A tryptophan, set in a loop just after a glycine and an alanine, is the most distinctive residue of this site on the target, a DUF2815 family protein from Pseudomonadota. Around it lie further loops and lysine-bearing helices.

Target sequence: MKKVIATSFADPKDVERYNKVLAETGSEKAALQAGDNGVGAWGDITATEEEAICALPPEVIKEKWGSLKQAKRKPVAVKYVDVVVTGVLGDIMPSVKNIKNGAGIDLNPGFAIRLGLKPPFKTDVEWEWGDGG

Starting minibinder, 83 residues: DDDEDEESSYMSFSMFRVLIKPFSDDIKEIFGGVESEEELYEKAQELLSTPEMQKMLDSMSEKERFYFILRLYIYLEINYLSQ

Here is the predicted structure of the unmutated complex.
């Protein structure tokens, strides 16, 4: 498993701010500046507790799968302390060299609730590609 | 975490999709037959050099422009590069 810093994404508070600003302004651009609509790079719904979804940097994805297109919904196992949860790849982070906060994986509410993490968080995890890959 | 680094959340793929929407017909025409990464990158540079795109890029901050371009390449690779 790889040791990285995990951060949260598609947090319920960010989705709430998105919906509030969209209702107040009618502007999707303004709503997305305020929050998050919970839709990933391939169109997966990330703002959900029902499915564990993560994001990884594009070079990490390409190293394993050769292309970004081939990697949609590939299984990813994440370990936090003594808990291991397997979810799927559903979004794409910026390139590792462009990440200022040192994050190596982003975890949605589905991962967070199953790992016992409360968004927002910045914490050490271990991860690996799942066997079904 | 570093709350001041909101630029990565500002340029989500959802935000990118909003910004690129005016160019969607041009993108389908330009990229609808691309067969290699080299061809994709060449055509992406041509798109980025157009007056209409340059006008939009000029309205962005330097950081917004940087993330927009990164998202563009990823979007094109996902949707227009052959499997």
């Amino acid at each position: 498993m790889k040791k990285v810093i995990a951060t949260s994404f598609a947090d319920p508070k960010d989705v709430e701010r998105y919906n509030k600003v969209l209702a107040e302004t009618g502007s999707e651009k303004a709503a997305l500046q305020a929050g998050d609509n919970g839709v990933g790079a391939w169109g997966d719904i990330t703002a959900t507790e029902e499915e564990a979804i993560c994001a990884l940097p594009p070079e990490v994805i390409k190293e394993k799968w050769g292309s970004l297109k081939q990697a949609k919904r590939k299984p990813v196992a994440v370990k936090y302390v003594d808990v291991v949860v397997t979810g799927v790849l559903g979004d794409i982070m910026p390139s590792v060299k462009n990440i200022k906060n040192g994050a190596g994986i982003d975890l949605n509410p589905g991962f967070a609730i199953r790992l016992g993490l409360k968004p927002p968080f910045k914490t050490d995890v271990e991860w690996e590609w799942g066997d079904g890959g | 975490d570093d709350d001041e680094d909101e630029e990565s959340s500002y340029m989500s793929f959802s935000m990118f999709r909003v910004l690129i929407k005016p160019f969607s017909d041009d993108i389908k025409e330009i990229f609808g037959g691309v067969e290699s990464e080299e061809e994709l990158y060449e055509k992406a540079q041509e798109l980025l050099s157009t007056p209409e795109m340059q006008k939009m890029l000029d309205s962005m901050s330097e950081k917004e422009r940087f993330y927009f371009i990164l998202r563009l390449y990823i979007y094109l690779e996902i949707n227009y590069l052959s499997q």

The binder meets the site mainly through helix 1, which lies against the target between Lys29 and Ala41, and helix 5, which reaches target Trp42, Lys62, Leu68 and the stretch from Ile92 to Asn98. All structures and binding outcomes here are computed, not measured. Each trial makes substitutions in the parent sequence, meaning the best binder so far.

## Trial 1: positions 1 and 18

The p.Asp1Glu/p.Val18Gly variant is assessed here, and its predicted binding is far weaker than that of the parent sequence. Binder Asp1 has no stable contact, and Val18 in helix 1 only grazes target Glu28 and Leu32. The variant cannot be placed reliably on the target, perhaps because flexible glycine destabilizes the helix.

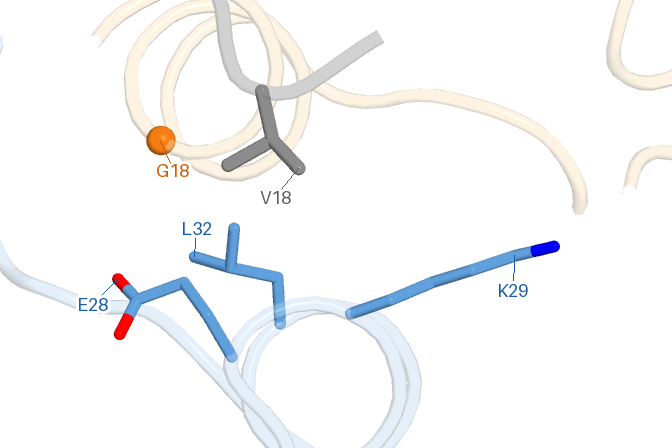
Binder p.Val18Gly beside target Glu28, Lys29 and Leu32, with the old side chain gray, the new one orange and target residues blue. In every panel, a dashed line is a polar contact in that particular model; the text follows the consensus of the predictions, so the two can differ.

## Trial 2: positions 15 and 66

In the p.Met15Arg/p.Phe66Ala variant, predicted recognition of the target is poorer than in the parent sequence. Binder Met15 rests against target Lys29, Leu32 and Gln33, and binder Phe66 against target Asn98. No dependable pose emerges after the change. A positive charge beside the lysine could be responsible, as could the loss of bulk at position 66.

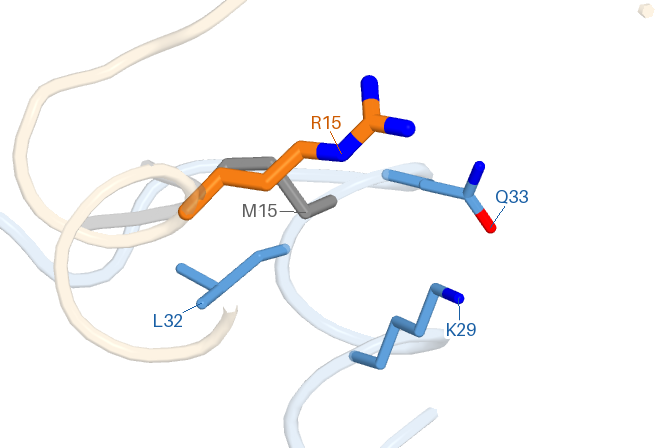
Binder p.Met15Arg with target Lys29, Leu32 and Gln33.

## Trial 3: positions 7 and 66

If the binder takes on p.Glu7Asp/p.Phe66Ile, its engagement with the target is predicted to be enhanced. Loop position 7 makes no lasting contact in either form, and isoleucine in helix 5 gives up the ring's packing against target Asn98. The contacts do not explain the gain. Both substitutions are carried forward.

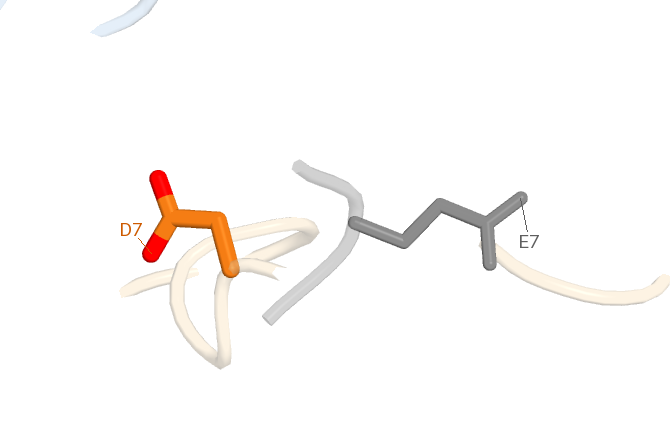
Binder p.Glu7Asp, with the old binder laid onto the new pose and no target residue close enough to draw.

## Trial 4: positions 6 and 83

Should p.Glu6Tyr/p.Gln83Glu be adopted, the target is expected to be held about as tightly as before. Binder Glu6 only brushes target Lys100 and Asn101, whereas tyrosine packs against target Thr7, Met93 and Ile99. Losses may offset this: position 83 drops its faint contacts, and binder Phe13, Tyr67 and Ile74 lose interactions with target Ile92, Asn98 and Pro58, respectively. The parent sequence stays.

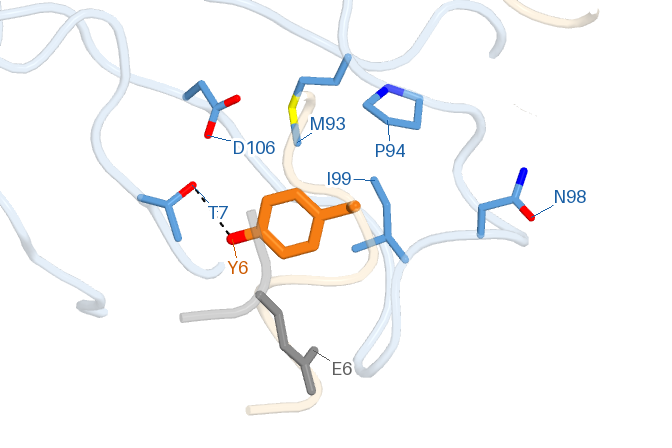
Binder p.Glu6Tyr near target Thr7, Met93 and Ile99, with the old binder laid onto the new pose.

## Trial 5: positions 6 and 14

For p.Glu6Ala/p.Ser14Ala, computed binding is far weaker than that of the parent sequence. Binder Ser14 in helix 1 sits against target Leu32 and hydrogen-bonds to target Asn37. Alanine lacks its hydroxyl, and the variant has no convincing pose. Since binder Glu6 has already proved replaceable, the serine is the likelier cause.

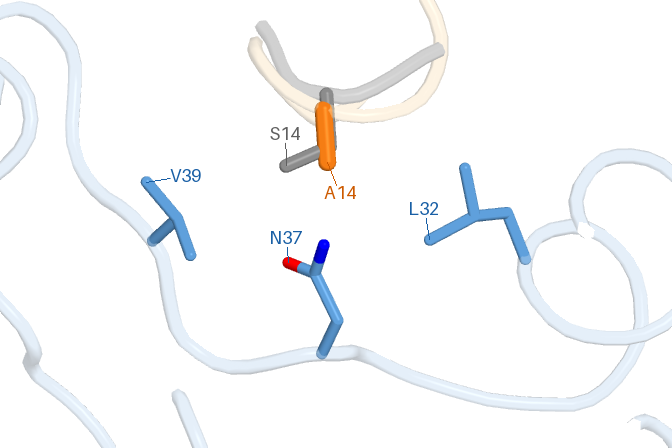
Binder p.Ser14Ala with target Leu32, Asn37 and Val39.

## Trial 6: positions 10 and 71

In the p.Tyr10Val/p.Arg71Met variant, modelled recognition improves over the parent sequence. In helix 5, binder Arg71 hydrogen-bonds to the backbone of target Ile92, while methionine instead lies against target Pro94. A nonpolar chain may suit the proline ring better, although position 10, without a stable contact either way, could contribute indirectly. Both substitutions are kept.

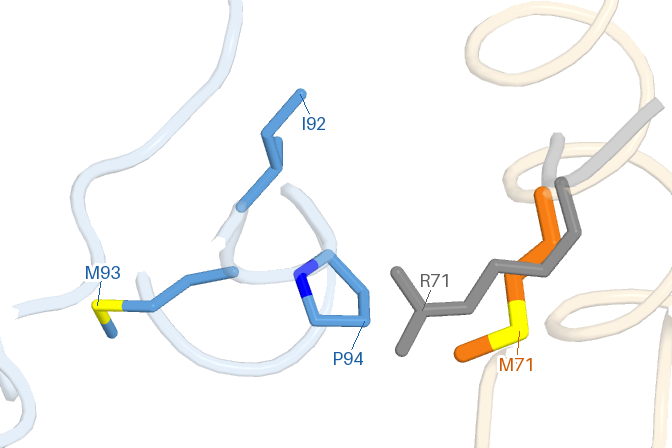
Binder p.Arg71Met with target Ile92, Met93 and Pro94.

## Trial 7: positions 17 and 50

If the binder takes on p.Arg17Lys/p.Thr50Ser, its engagement is expected to be impaired. Binder Arg17 in helix 1 hydrogen-bonds to the backbone of target Gly40 and Ala41, but lysine merely grazes that alanine. Loop position 50 has no steady partner. Charge alone seems insufficient: arginine's broad guanidinium group can span neighbouring carbonyls more readily than lysine's amine.

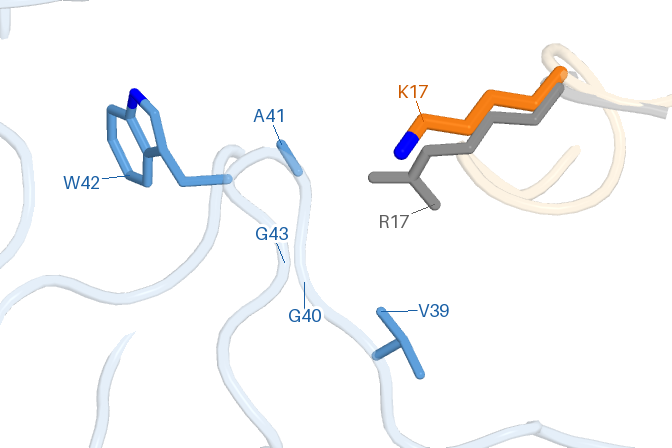
Binder p.Arg17Lys beside the target loop from Val39 to Gly43.

## Trial 8: positions 16 and 73

Should p.Phe16Val/p.Tyr73Ile be adopted, the target is predicted to be held more tightly. Aromatic rings in helices 1 and 5 give way to smaller branched side chains. Neither position touches the target consistently before or after, so the contacts offer no explanation. Both substitutions join the parent sequence.

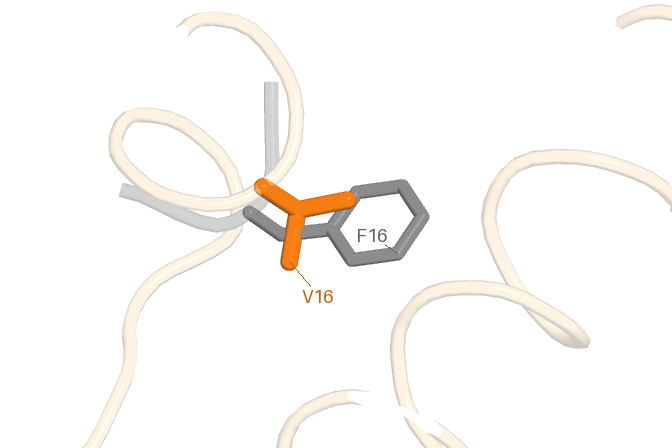
Binder p.Phe16Val, with no target residue near enough to be shown.

## Trial 9: positions 13 and 83

The variant assessed here is p.Phe13Val/p.Gln83His, and its predicted binding is weaker than that of the parent sequence. Binder Phe13 in helix 1 spans target Ala41 and Ile92. Valine reaches only the alanine, and binder Arg17 loses its bond to target Gly40. The shorter reach probably matters more than terminal His83, whose contacts are faint. New packing by binder Val18 and Leu19 against target Glu28 and Lys29 does not compensate.

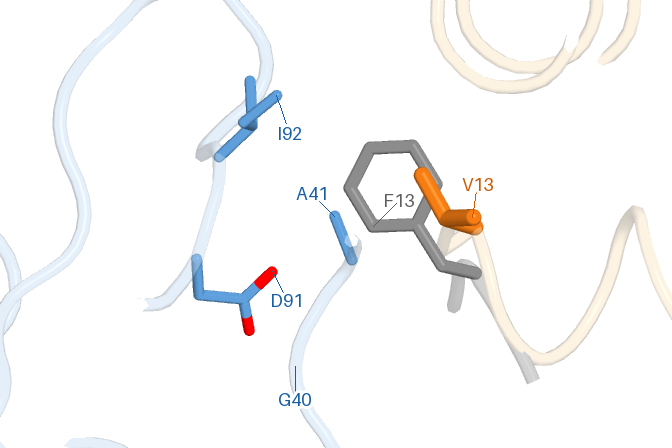
Binder p.Phe13Val with target Gly40, Ala41, Asp91 and Ile92.

## Trial 10: positions 63 and 77

In the p.Lys63Tyr/p.Glu77Ala variant, computed recognition is much poorer than in the parent sequence. Within helix 5, binder Lys63 has no stable contact, whereas Glu77 forms a salt bridge with target Lys62 and leans on target Leu68. Alanine cannot pair with a charge, which may be why no reliable complex is found.

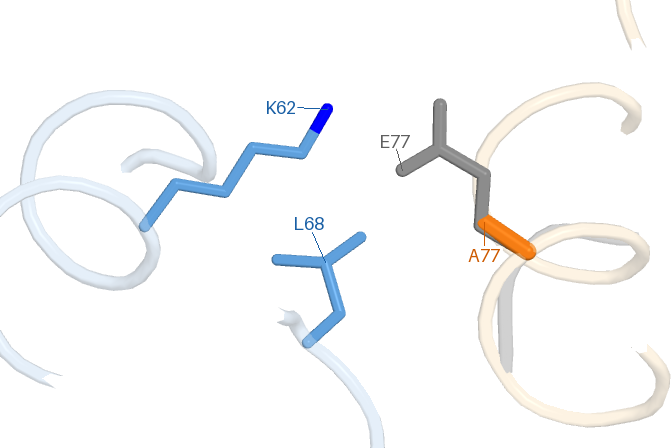
Binder p.Glu77Ala near target Lys62 and Leu68, with the variant laid onto the earlier design's pose.

## Trial 11: positions 4 and 63

If the binder takes on p.Glu4Leu/p.Lys63Ile, its predicted engagement is roughly preserved. Loop position 4 loses a glancing contact with target Lys100 and Asn101, and position 63 still has no steady partner. Binder Lys63 thus appears dispensable, pointing to Glu77 as the important loss in the previous trial. The parent sequence is unchanged.

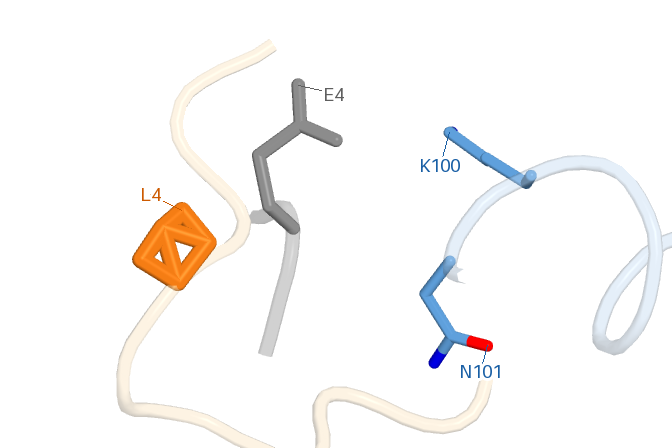
Binder p.Glu4Leu with target Lys100 and Asn101.

## Trial 12: positions 4 and 77

Should p.Glu4Tyr/p.Glu77Leu be adopted, the target is expected to be held far more weakly. No trustworthy pose is obtained. Leucine at position 77 could in principle pack against target Leu68, but it cannot form the salt bridge to target Lys62. As binder Glu4 has tolerated replacement, the missing charge at 77 is the likelier cause.

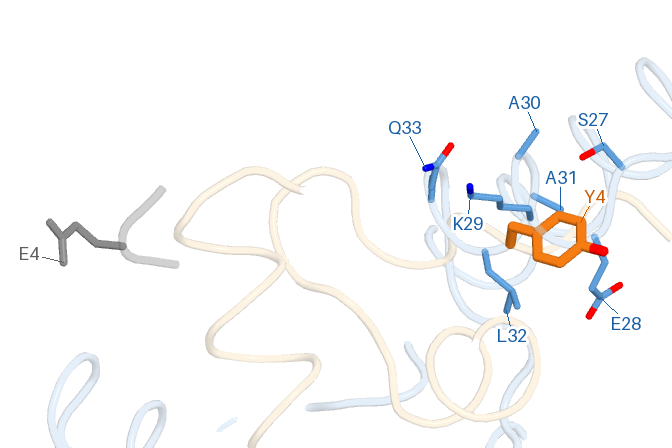
Binder p.Glu4Tyr near target Ser27 through Gln33, with the variant laid onto the earlier design's pose.

## Trial 13: positions 67 and 77

For p.Tyr67Trp/p.Glu77Gly, modelled binding is far weaker than that of the parent sequence. Binder Tyr67 lies against target Val96 beforehand, but the variant's placement is too uncertain to show what tryptophan does. Glycine removes the acid facing target Lys62 and may also loosen helix 5. Three uncharged replacements at 77 now share an outcome, though none is tested alone.

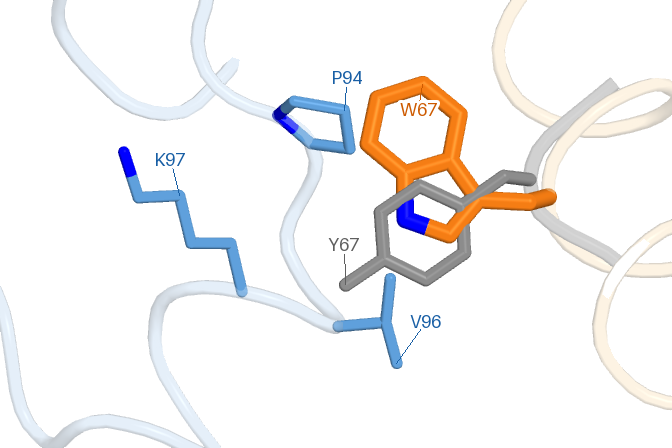
Binder p.Tyr67Trp near target Pro94, Val96 and Lys97, with the variant laid onto the earlier design's pose.

## Trial 14: positions 70 and 77

In the p.Leu70Asp/p.Glu77Asp variant, predicted recognition improves over the parent sequence. Binder Leu70 in helix 5 hardly reaches target Val96. Aspartate there packs against target Pro94 and Ser95, and hydrogen-bonds to that serine's backbone and side chain and to target Asn98. Binder Asp77 retains the salt bridge to target Lys62 and the contact with target Leu68.

Nearby, binder Tyr67 engages target Asn98, while packing by binder Ile74 and Ile78 shifts. The gain plausibly comes from giving the target's polar groups a partner while keeping the charge at 77. Both substitutions are carried forward.

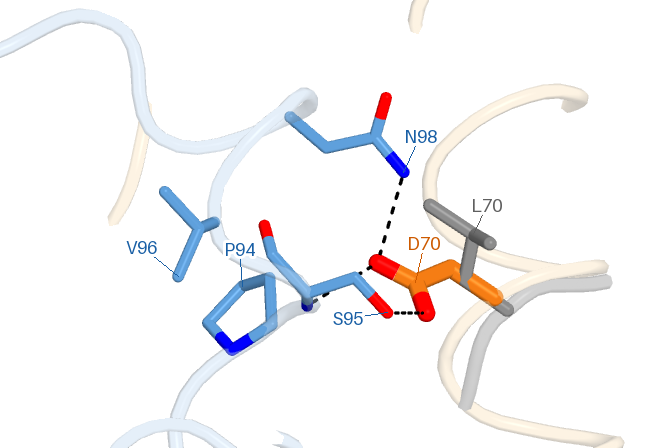
Binder p.Leu70Asp with target Pro94, Ser95, Val96 and Asn98.

## Trial 15: positions 13 and 81

If the binder takes on p.Phe13Asp/p.Leu81Phe, its engagement is predicted to be severely impaired. Like valine, aspartate at 13 keeps target Ala41 but loses target Ile92, and the bond from binder Arg17 to target Gly40 again disappears. A charge probably suits this nonpolar spot poorly. Loop position 81 also trades a backbone hydrogen bond with target Lys69 for a slight touch, so both substitutions may cost something.

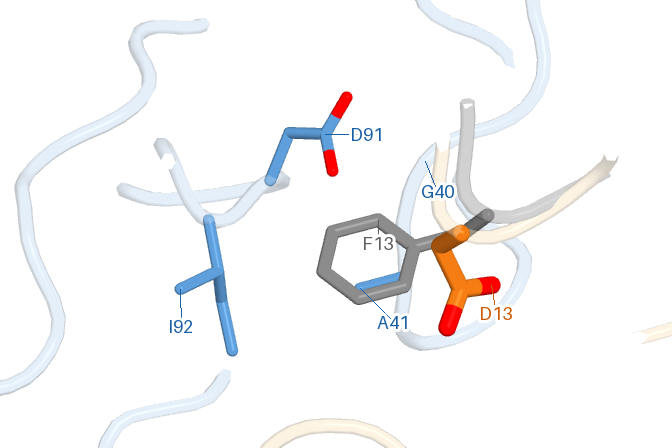
Binder p.Phe13Asp with target Gly40, Ala41, Asp91 and Ile92.

## Trial 16: positions 18 and 67

Should p.Val18Tyr/p.Tyr67Leu be adopted, the target is expected to be held more tightly. Where binder Val18 only skims target Glu28, Lys29 and Leu32, tyrosine packs against them, its ring apparently filling the gap between the helices. Binder Leu67 gives up the interactions with target Asn98 for nonpolar contact with target Pro94, and binder Arg17 gains a bond to the backbone of target Val39. Either substitution could drive the gain, and both are kept.

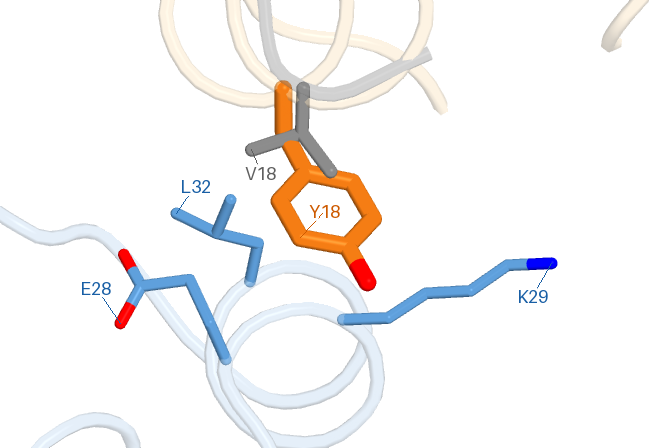
Binder p.Val18Tyr with target Glu28, Lys29 and Leu32.

## Trial 17: positions 13 and 18

The p.Phe13Gln/p.Tyr18Gln variant is assessed here, and its computed binding is weaker than that of the parent sequence. Binder Gln18 keeps the tyrosine's partners, but Gln13 loses target Ile92, and binder Arg17 lets go of target Val39 and Gly40. Added packing by binder Leu19 and Met71 does not make up the difference. The resemblance to earlier replacements of Phe13 suggests that its ring helps seat the arginine.

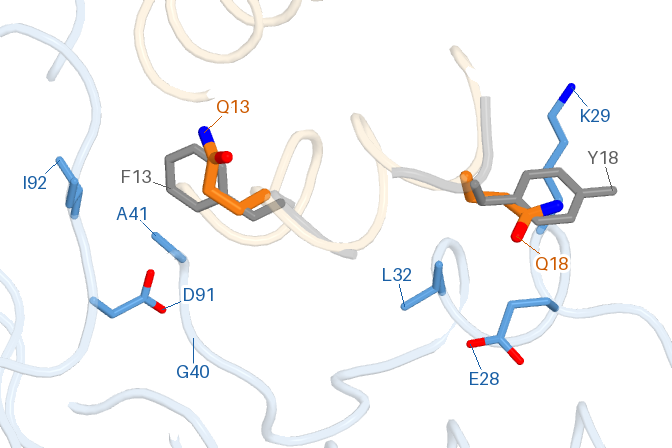
Binder p.Phe13Gln/p.Tyr18Gln with target residues including Glu28, Lys29, Leu32, Ala41 and Ile92.

## Trial 18: positions 18 and 74

In the p.Tyr18Phe/p.Ile74Trp variant, predicted recognition is far poorer than in the parent sequence. Binder Phe18 packs against the same residues as tyrosine. At position 74 in helix 5, tryptophan keeps target Pro58, exchanges target Ile92 for Leu68, and hydrogen-bonds to target Ser95. Binder Ile78 shifts from target Ala41 to Ile92, and binder Arg17 loses its bond to target Val39. The bulky indole may displace its neighbours, though the missing hydroxyl at 18 could also matter.

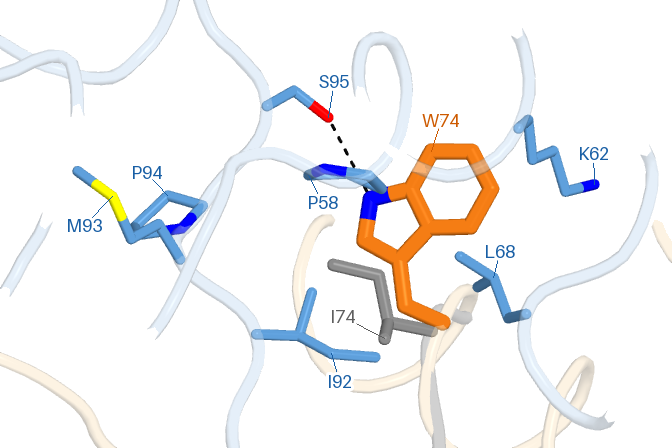
Binder p.Ile74Trp with target residues including Pro58, Leu68, Ile92 and Ser95.

## What this target wants

The best design comes from trial 16, and its predicted binding is far stronger than that of the starting binder. It carries the substitutions from trials 3, 6, 8, 14 and 16.

Final sequence: DDDEDEDSSVMSFSMVRYLIKPFSDDIKEIFGGVESEEELYEKAQELLSTPEMQKMLDSMSEKERILFIDMLIIYLDINYLSQ

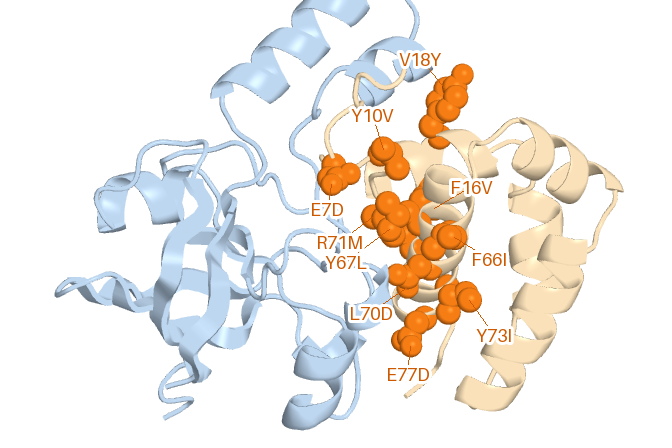
The final complex, with the target pale blue, the binder pale orange and side chains that differ from the start as orange spheres.

The final interface is modelled with confidence, but substitutions come in pairs throughout, so individual preferences are inferences. On binder helix 1, the predictions favor phenylalanine at 13 to span target Ala41 and Ile92, serine at 14 to bond with target Asn37, and arginine at 17 for the target backbone from Val39 to Ala41. Methionine at 15 and a large side chain such as tyrosine at 18 cover the target helix around Lys29 and Leu32.

On helix 5, they favor leucine at 67 against target Pro94, aspartate at 70 for target Ser95 and Asn98, and an acid at 77 for target Lys62, which also pairs with binder Glu37. Isoleucine at 74 fits against target Pro58 and Ile92, while binder Ile78, never varied, covers target Ala41, Trp42 and Leu68.

The predictions argue against removing the charge at 77, putting small or polar residues at 13, swapping arginine for lysine at 17, or placing glycine in the contact helices. They also disfavor tryptophan at 74, where new contacts come with the loss of existing ones.